# Side-chain replacements in an antibody Fv against an archaeal winged helix protein

The target was an ArnR1-like winged helix-turn-helix domain-containing protein from a Candidatus Bathyarchaeota archaeon, possibly a single domain of it. Its site was a largely helical surface where charged side chains flanked hydrophobic ones.

Target sequence: MTRRTRAEVILNILTLASNGVTKTRLMYHCNMNYMHFNRYLKELLEAELIQELKTNSAEGIIRKYKTTEKGMQLVEILRKAKEYINI

Starting Fv: VH: QVQLQESGPGLVKPSETLSLTCTVSGGSVTTHLSSWIRQPPGKGLEWIGYILGGELISYNPSLKSRVTISVDTAKNQFSLNLNSVTAADTAVYYCARSNLLQNIFGRLTNAIVVWGQGTPVTVSS VL: DIVMTQSPLSLPVTPGEPASMSCRSSQSLLDSRGNNKLDWYLQKPGQSPQLLIYLASSRFSGVSDRFSGSGSGTNFTLKISRVEAEDVGVYYCMQNVQLHDTFGPGTKVDIK

Predicted complex (target, then binder):
């Protein structure tokens, strides 16, 4: 199995969270273990690339993660880098 | 509304370092691409480089060996340093800011939306 | 590096009439998602540049519908349907498909 780069992981997380997604769905689609995912999520929250949204619903408090405006700008740059470097 | 203002000396001696600062008002310097662009007298626009969040940097390959762009988050500013200047570096220097724009089909791009007024710099003995 | 060219370099116009200018690139400006990463800017005399068109054909907010952009890949066109006096200035295309951006040399639009 080819190891994913840090840039590829960040691009994937931020892209998947662009419209808001629960932590469980985000972890599932990123295909990584709990420890590694939480480390990335913490870093992305601290860098203000992703934000936590809490909303009330009939089923209780829903926590979703949504890529910030800064995060979406990083997504565009990372996509250019992938195409430019052919990675 | 976001506004940008360049500041710095208008006259720089050959072989010295050109240093300019752009102050961002009405928005955060770290949330958007911050760019430097220059225009020599009577000539076209030349992109120098950009920075996002103090970390992600891209430079014009022809200037890369001499240019540094940096961010000062506490002052809400970003800066340009251009080393070893010559008369060829005489230009109006613009700072600029990009926004993530979306068209009616949902397609995205970073485009330069806000420009400073520009500051003339002359390299002369 | 991508080389950007614009023609004509000087475009004399008559108010009320249409105008057209072109921008060409040495490499395709299509990204992997099919977007044409080409923007148009206008620099009026004595002013900073301003964005007109992004993604080859999308007008920026507040830009008159007299301006339209078209083209794909390596060949792009900016049209003004009815030229007005305030349209005078230099029009630059810029590619942003790569990590470093590149402006074209500009088309200077003047009243005849």
């Amino acid at each position: 199995m080819t190891r994913r780069t840090r840039a590829e992981v960040i691009l994937n997380i931020l892209t998947l969270a662009s419209n808001g997604v629960t932590k469980t769905r985000l972890m599932y689609h990123c295909n990584m273990n709990y420890m590694h995912f939480n480390r990335y999520l913490k870093e992305l929250l601290e860098a203000e690339l992703i934000q936590e949204l809490k909303t009330n619903s009939a089923e209780g408090i829903i926590r979703k993660y949504k890529t910030t405006e800064k995060g979406m700008q990083l997504v565009e740059i990372l996509r250019k880098a992938k195409e430019y470097i052919n990675i | 509304q976001v506004q940008l203002q360049e500041s710095g000396p208008g006259l720089v001696k050959p072989s010295e370092t050109l240093s300019l600062t752009c102050t961002v008002s009405g928005g955060s310097v770290t949330t958007h691409l911050s760019s430097w662009i220059r225009q020599p007298p009577g000539k076209g626009l030349e992109w120098i480089g950009y920075i996002l969040g103090g970390e992600l940097i891209s430079y014009n390959p022809s200037l890369k060996s001499r240019v540094t762009i940096s961010v000062d988050t506490a002052k809400n500013q970003f800066s340009l340093n251009l080393n070893s200047v010559t008369a060829a570096d005489t230009a109006v220097y613009y700072c600029a800011r990009s926004n993530l724009l979306q068209n009616i089909f949902g397609r995205l791009t970073n485009a330069i939306v806000v420009w400073g007024q520009g500051t003339p710099v002359t390299v002369s003995s | 590096d991508i080389v950007m060219t614009q023609s004509p370099l000087s475009l004399p116009v008559t108010p009320g009439e249409p105008a057209s200018m072109s921008c060409r690139s040495s490499q395709s400006l299509l990204d992997s998602r099919g977007n044409n990463k080409l923007d148009w800017y206008l620099q009026k005399p004595g002013q900073s540049p301003q964005l007109l068109i992004y993604l080859a054909s999308s007008r920026f907010s507040g830009v008159s519908d007299r301006f339209s952009g078209s083209g794909s890949g390596t060949n792009f066109t900016l049209k003004i349907s009815r030229v007005e006096a305030e349209d005078v200035g230099v029009y630059y295309c810029m590619q942003n498909v790569q990590l470093h951006d590149t402006f074209g040399p500009g088309t200077k639009v003047d009243i005849k």

Binder residues are marked HC (heavy chain) or LC (light chain) and numbered sequentially along each chain; unmarked residues belong to the target. All structures and effects described here were computed by structure prediction, and none was measured.

In the starting design, the first incumbent (the best design so far), HC His32 hydrogen-bonded to Glu69, while HC Leu33, HC Leu52 and HC Leu56 gathered around Ile77. LC Lys37 formed a salt bridge with Glu76, and CDR-L3 covered Lys80, Ala81 and Tyr84.

## HC Thr31Asn, HC Asn110Arg, LC Ser32Gly and LC Arg33Ile

Together, these four replacements were predicted to be severely damaging. LC Ser32 had hydrogen-bonded to Glu83 and LC Arg33 had rested against Arg79, whereas both HC residues had only grazed the target. The mutant could not be placed reliably, so its contacts were unknown and no single cause could be assigned.

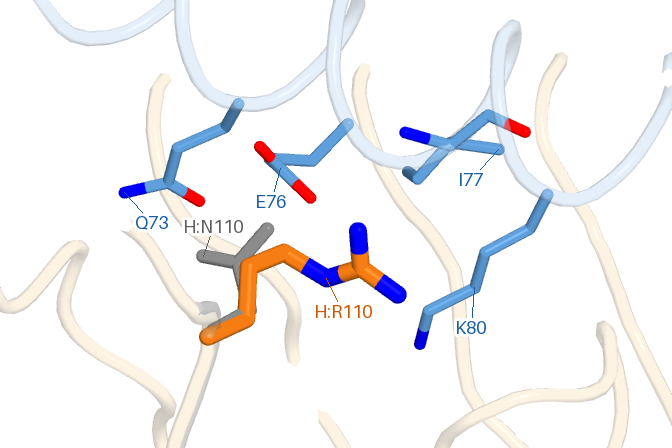
HC Asn110Arg overlaid on the incumbent's pose near Gln73, Glu76, Ile77 and Lys80, with the old side chain gray, the new one orange and target residues blue. Dashes in these pictures mark polar contacts in a single prediction; the discussion ignores those that don't recur across predictions.

## HC Leu52Pro, HC Leu108Phe and LC Arg33Glu

The calculation strongly disfavored this mutant and found no dependable pose. HC Leu52 had lain against Gln73, Leu74 and Ile77, while HC Leu108 was peripheral. Proline has less reach than leucine and constrains the backbone, so it may have disturbed CDR-H2, although its effect was not isolated.

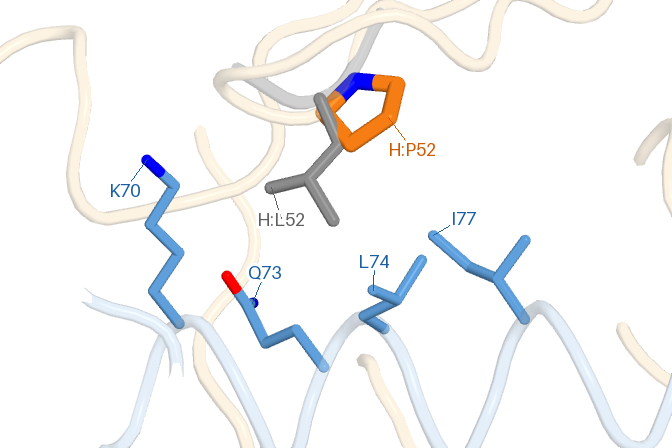
HC Leu52Pro with target Lys70, Gln73, Leu74 and Ile77.

## HC Thr31Glu, HC His32Tyr, HC Leu33Tyr and HC Leu56Asp

This combination was predicted to destabilize the complex greatly. It altered the binder's hydrogen-bond partner for Glu69 and two leucines that had covered Ile77. No trustworthy geometry emerged, but a bulky tyrosine and a charged aspartate would plausibly suit that aliphatic patch poorly.

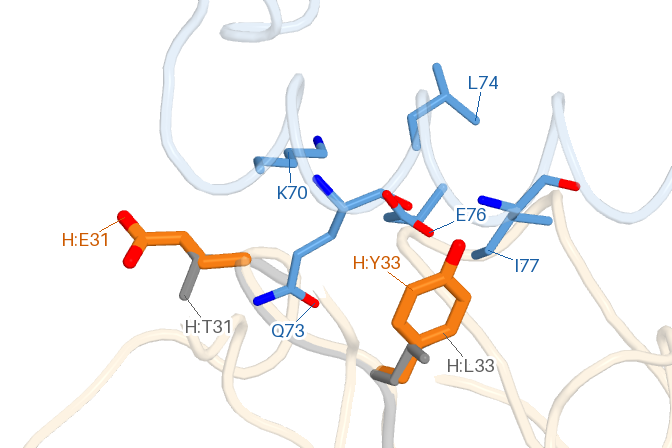
HC Thr31Glu and HC Leu33Tyr overlaid on the incumbent's pose near Lys70, Gln73 and Ile77.

## HC Ser98Ala

Alanine in place of HC Ser98 was predicted to be tolerated, without benefit, and was not kept. Serine had scarcely reached Gln73, whereas alanine made a backbone hydrogen bond to it. Such a bond needs no hydroxyl, which suggested that this group was dispensable.

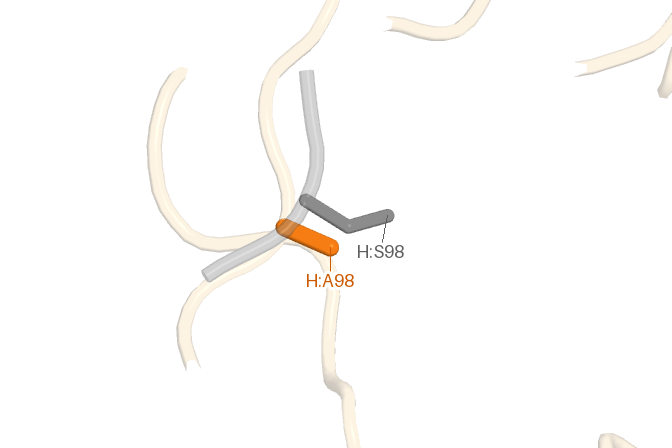
HC Ser98Ala, with no target residue near enough to be drawn.

## HC Thr31Ile, HC Asn110Ser, LC Asn96Asp and LC Gln98Gly

A large loss of stability was predicted for this mutant, whose placement remained uncertain. LC Asn96 had made a backbone hydrogen bond to Lys80, and LC Gln98 had leaned on Tyr84. Glycine could have removed that packing and loosened CDR-L3, though the other replacements may have contributed.

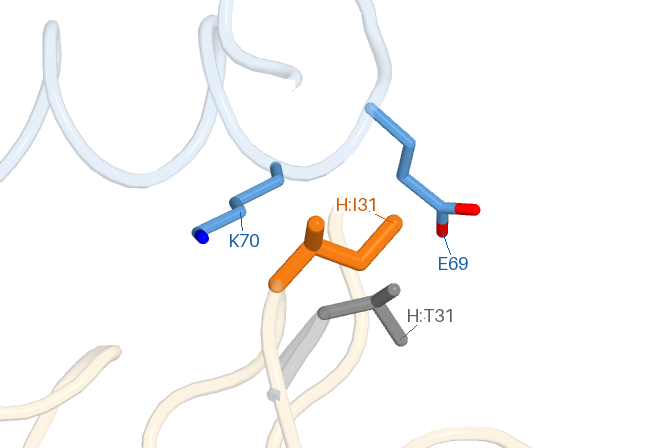
HC Thr31Ile overlaid on the incumbent's pose beside Glu69 and Lys70.

## HC Ser98His, HC Leu108Phe, HC Asn110His and LC Arg33Tyr

The calculation was indifferent to these replacements, and the incumbent stayed. Where asparagine had made only glancing contact, HC His110 hydrogen-bonded to the Gln73 backbone and packed against Gln73, Glu76 and Ile77. LC Tyr33 kept the contact with Arg79, and the other two positions remained marginal. Lost packing between LC Ser32 and Glu83 may have offset the gains.

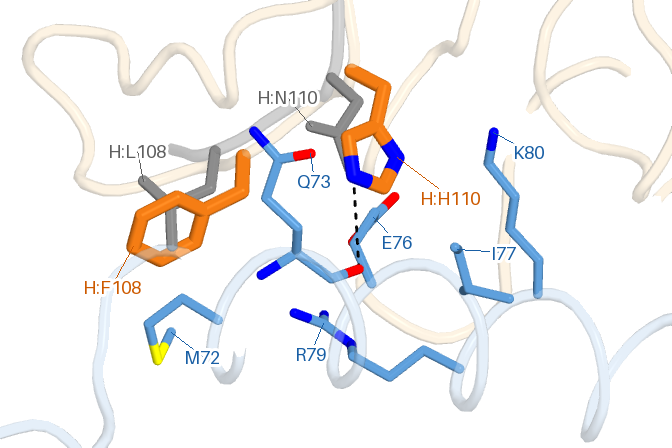
HC Asn110His and HC Leu108Phe with target Met72, Gln73, Glu76, Ile77 and Arg79.

## HC Thr30Ile, HC Gly53Arg, HC Asn99Trp and LC Asp31Asn

This set was predicted to be highly damaging, and it yielded no reliable complex. HC Thr30 and HC Gly53 had brushed Lys70, and HC Asn99 had brushed Gln73. Arginine near a lysine, or the bulk of tryptophan, may have outweighed any relief from neutralizing LC Asp31 beside Glu83.

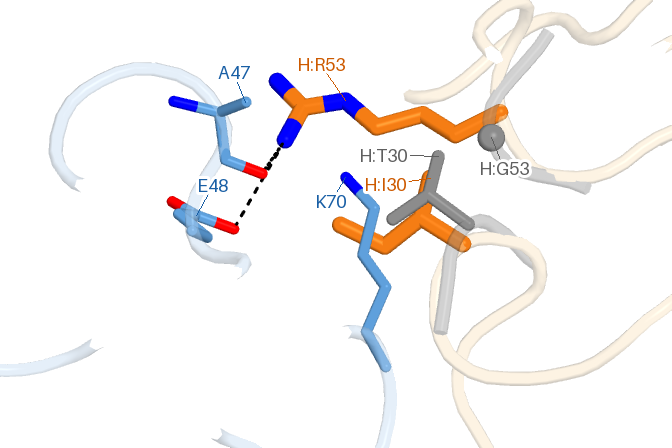
HC Gly53Arg and HC Thr30Ile with target Ala47, Glu48 and Lys70.

## HC Thr31Tyr, HC Asn99Asp and LC Leu99Val

These three replacements were heavily disfavored by the calculation. LC Leu99 had spanned Lys80, Ala81 and Tyr84, a surface the shorter valine might not cover. Both HC positions had touched the target only lightly, and without a credible pose their share of the loss remained unclear.

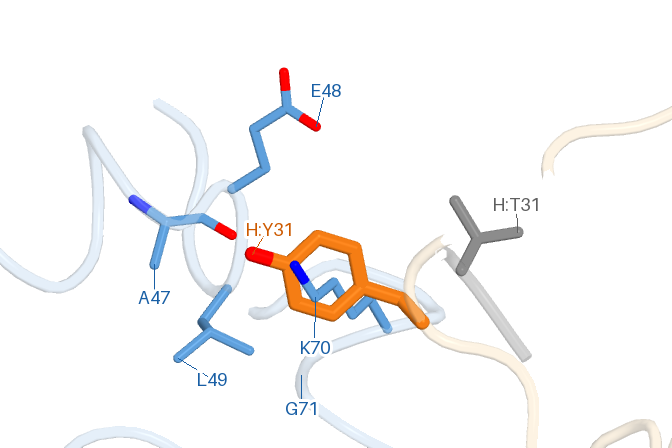
HC Thr31Tyr overlaid on the incumbent's pose near Ala47, Glu48, Leu49 and Lys70.

## HC Leu33Gln, HC Gly53Tyr and HC Asn99Trp

The mutant was predicted to destabilize the complex severely, and its orientation was unresolved. HC Leu33 had combined a backbone hydrogen bond to Gln73 with packing against Ile77. Glutamine would put a polar amide on that hydrophobic surface, while the two aromatic rings might crowd their loops.

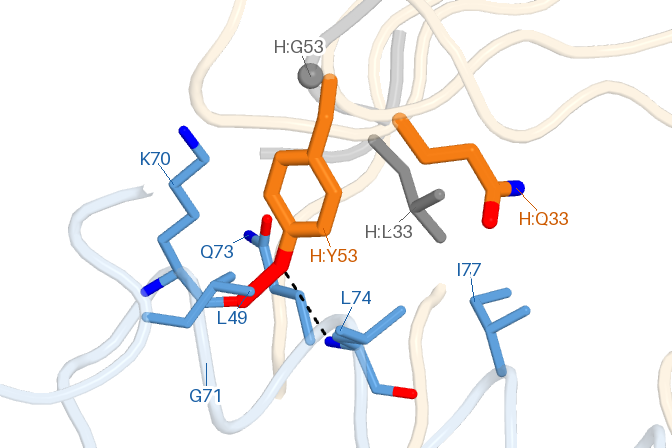
HC Gly53Tyr and HC Leu33Gln with target Lys70, Gln73, Leu74 and Ile77.

## HC Glu55Ile

On its own, HC Glu55Ile was predicted to be advantageous, and this mutant became the incumbent. Glutamate had made no lasting contact, but isoleucine settled against Leu49, Lys70 and Leu74. Its neighbors adjusted: HC Leu52 exchanged Ile77 for Lys70, HC Gly53 gained a backbone hydrogen bond to Lys70, and HC Leu56 reached Leu74. A carboxylate is costly to remove from water, so the gain probably came from supplying a hydrocarbon side chain able to cover the two target leucines.

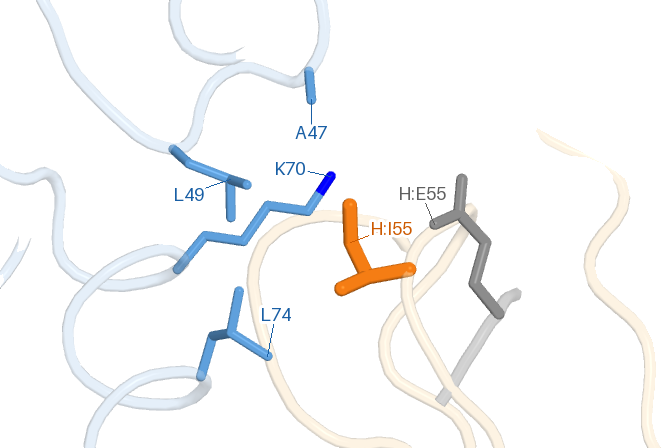
HC Glu55Ile with target Ala47, Leu49, Lys70 and Leu74.

## HC Thr30Asp, HC Gly53Tyr, HC Ile55Leu and HC Asn99Met

Against the new incumbent, this mutant was predicted to be very damaging. HC Asp30 retained a backbone hydrogen bond to Lys70, but HC Tyr53 lost the one glycine had made, and HC Leu55 held only Leu49 and Leu74. HC Met99 remained marginal, while HC Ser98 lost a backbone bond to Gln73 and HC Leu56 left Leu74. Several small losses may have accumulated.

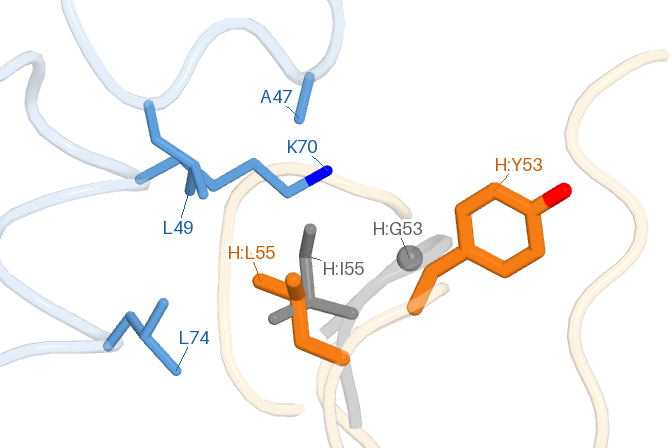
HC Ile55Leu and HC Gly53Tyr with target Ala47, Leu49, Lys70 and Leu74.

## HC His32Arg, HC Gly53Asp and LC Asp31Arg

These replacements were predicted to be tolerated, leaving the incumbent in place. HC Arg32 turned a hydrogen bond with Glu69 into a salt bridge, HC Asp53 preserved the backbone bond to Lys70, and LC Arg31 packed against Glu83 where like charges had met. Losses elsewhere, including backbone bonds from HC Ser98 to Gln73 and LC Ser32 to Glu83, perhaps canceled the improved charge pairing.

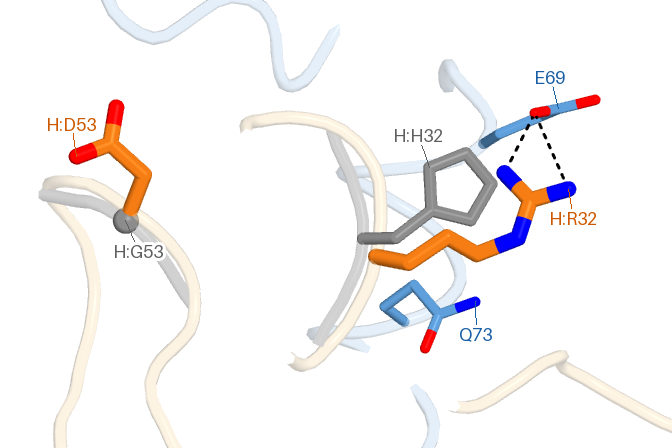
HC His32Arg and HC Gly53Asp with target Glu69 and Gln73.

## HC Thr31Phe, HC Asn99Gln and LC Leu99Ile

The calculation sharply disfavored this combination. HC Phe31 reached Ala47 and Leu49, LC Ile99 added a Tyr84 contact that the incumbent lacked, and HC Gln99 stayed peripheral. However, HC His32 abandoned Glu69, and HC Leu33 lost its backbone bond to Gln73. The phenyl ring may have gained its contacts by pulling CDR-H1 out of position.

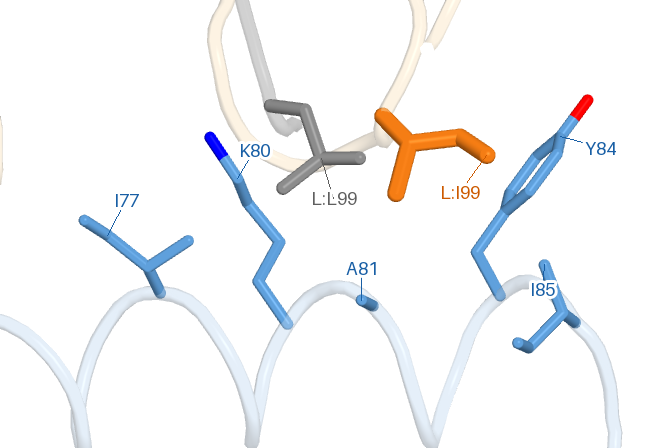
LC Leu99Ile with target Ile77, Lys80, Ala81 and Tyr84.

## LC Arg33Glu

Alone, LC Arg33Glu was predicted to be neutral and was not adopted. Arginine had packed against Arg79 despite their shared charge, whereas glutamate hardly reached it. Relief of repulsion and loss of packing may have roughly balanced.

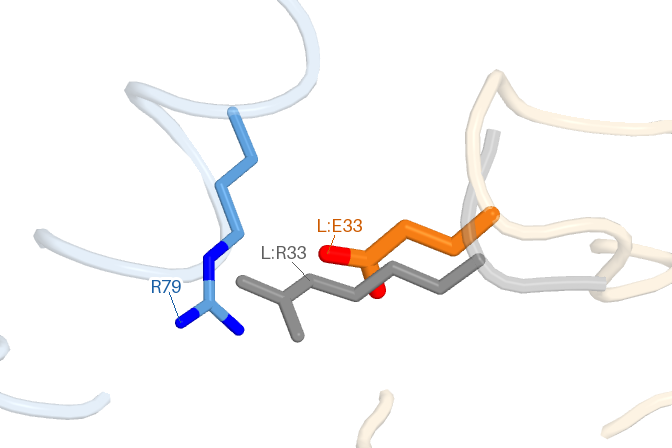
LC Arg33Glu with target Arg79.

## HC Thr31Ser, HC His32Arg and LC Arg33Glu

This trio was predicted to stabilize the complex and was carried forward. HC Arg32 replaced histidine's hydrogen bond with a salt bridge to Glu69, and LC Glu33 now formed another with Arg79. HC Ser31 stayed at the margin, HC Tyr50 gained packing against Ile77, and HC Ile55 lost Lys70. The two bridges may have worked together, but each charged replacement had also appeared in a mutant with no gain, so neither could take sole credit.

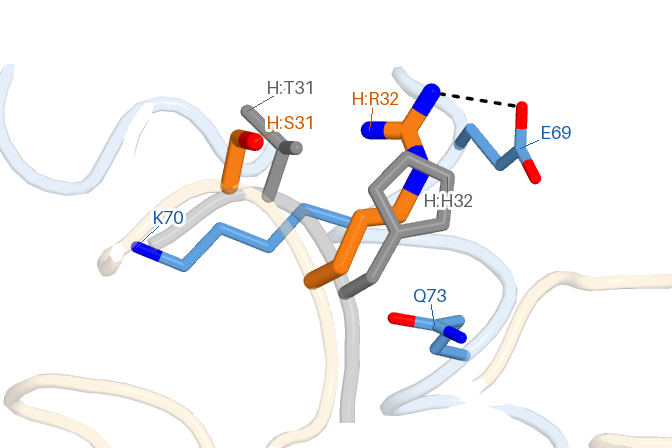
HC His32Arg and HC Thr31Ser with target Glu69, Lys70 and Gln73.

## HC Ile55Tyr

Tyrosine in place of HC Ile55 was neither favored nor disfavored by the calculation, so isoleucine remained. The ring kept Leu49 and Leu74 and added Ala47, and the new residue hydrogen-bonded to Arg6 and Glu43. HC Gly53, however, lost its backbone bond to Lys70. Exposed hydrogen bonds compete with water, which may also have limited the return.

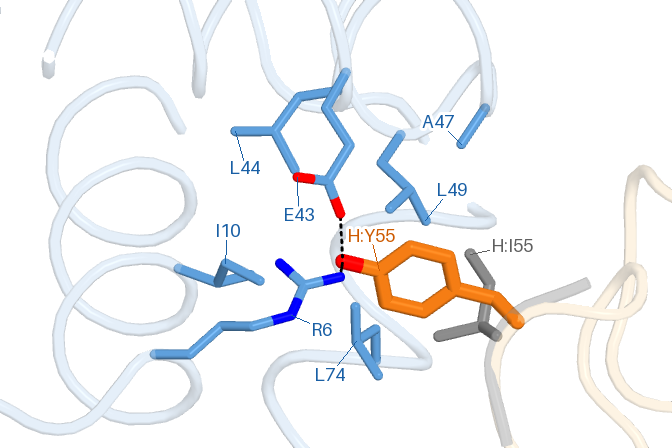
HC Ile55Tyr with target Arg6, Glu43, Ala47, Leu49 and Leu74.

## HC Ile57Thr, HC Ala111Gly, LC Ser32Arg and LC Asn35Ser

The calculation favored this mutant, and all four replacements were kept. LC Arg32 still packed against Glu83 but lacked serine's hydrogen bonds; the other three positions had no persistent target contact before or after. LC Gln98 gained a backbone hydrogen bond to Lys80, and LC Lys37 no longer lay close to that like charge. Subtle loop rearrangement was possible, but the contacts did not clearly explain the gain.

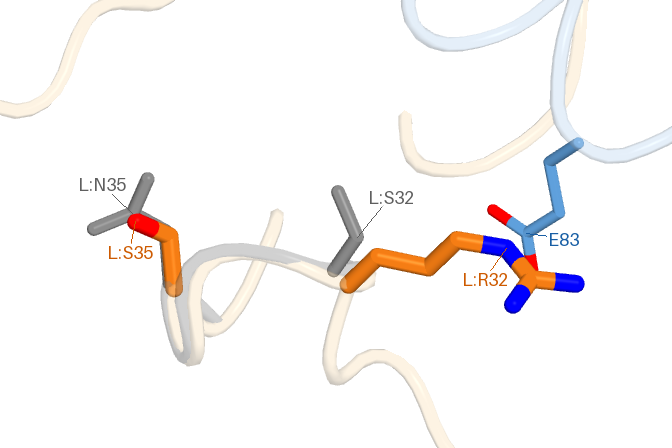
LC Ser32Arg and LC Asn35Ser with target Glu83.

## What the target wants from a binder

The last incumbent was the best design overall, with a predicted interface far better than the starting one. It carried HC Thr31Ser, His32Arg, Glu55Ile, Ile57Thr and Ala111Gly, together with LC Ser32Arg, Arg33Glu and Asn35Ser.

Final Fv: VH: QVQLQESGPGLVKPSETLSLTCTVSGGSVTSRLSSWIRQPPGKGLEWIGYILGGILTSYNPSLKSRVTISVDTAKNQFSLNLNSVTAADTAVYYCARSNLLQNIFGRLTNGIVVWGQGTPVTVSS VL: DIVMTQSPLSLPVTPGEPASMSCRSSQSLLDREGSNKLDWYLQKPGQSPQLLIYLASSRFSGVSDRFSGSGSGTNFTLKISRVEAEDVGVYYCMQNVQLHDTFGPGTKVDIK

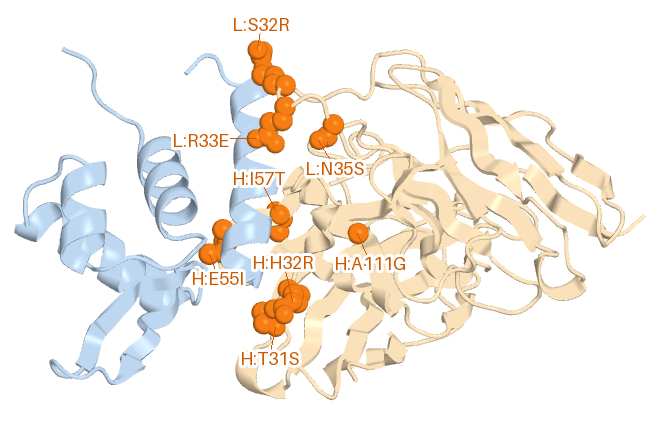
The final complex, with the target pale blue, the binder pale orange and side chains that differ from the start as orange spheres.

The predictions favored hydrophobic cover for Leu49, Leu74 and Ile77, supplied by HC Leu33, Tyr50, Leu52, Ile55 and Leu56. The clearest evidence came from HC position 55, where isoleucine improved on glutamate and tyrosine served about as well as isoleucine. HC Leu100 covered Met72, while LC Gln98 and LC Leu99 covered Lys80, Ala81 and Tyr84.

Around this core, the favored design paired opposite charges: HC Arg32 with Glu69, LC Lys37 with Glu76, and LC Glu33 with Arg79. It also held Lys70, Gln73 and Lys80 through backbone hydrogen bonds, with polar HC Asn110 bonding to Gln73 and Glu76.

The predictions argued for a small residue at HC position 31, and against bulk at HC position 53, replacement of HC Asn99, or polar residues and proline in place of the core leucines. These cautions remained tentative, because each came from mutants carrying several replacements.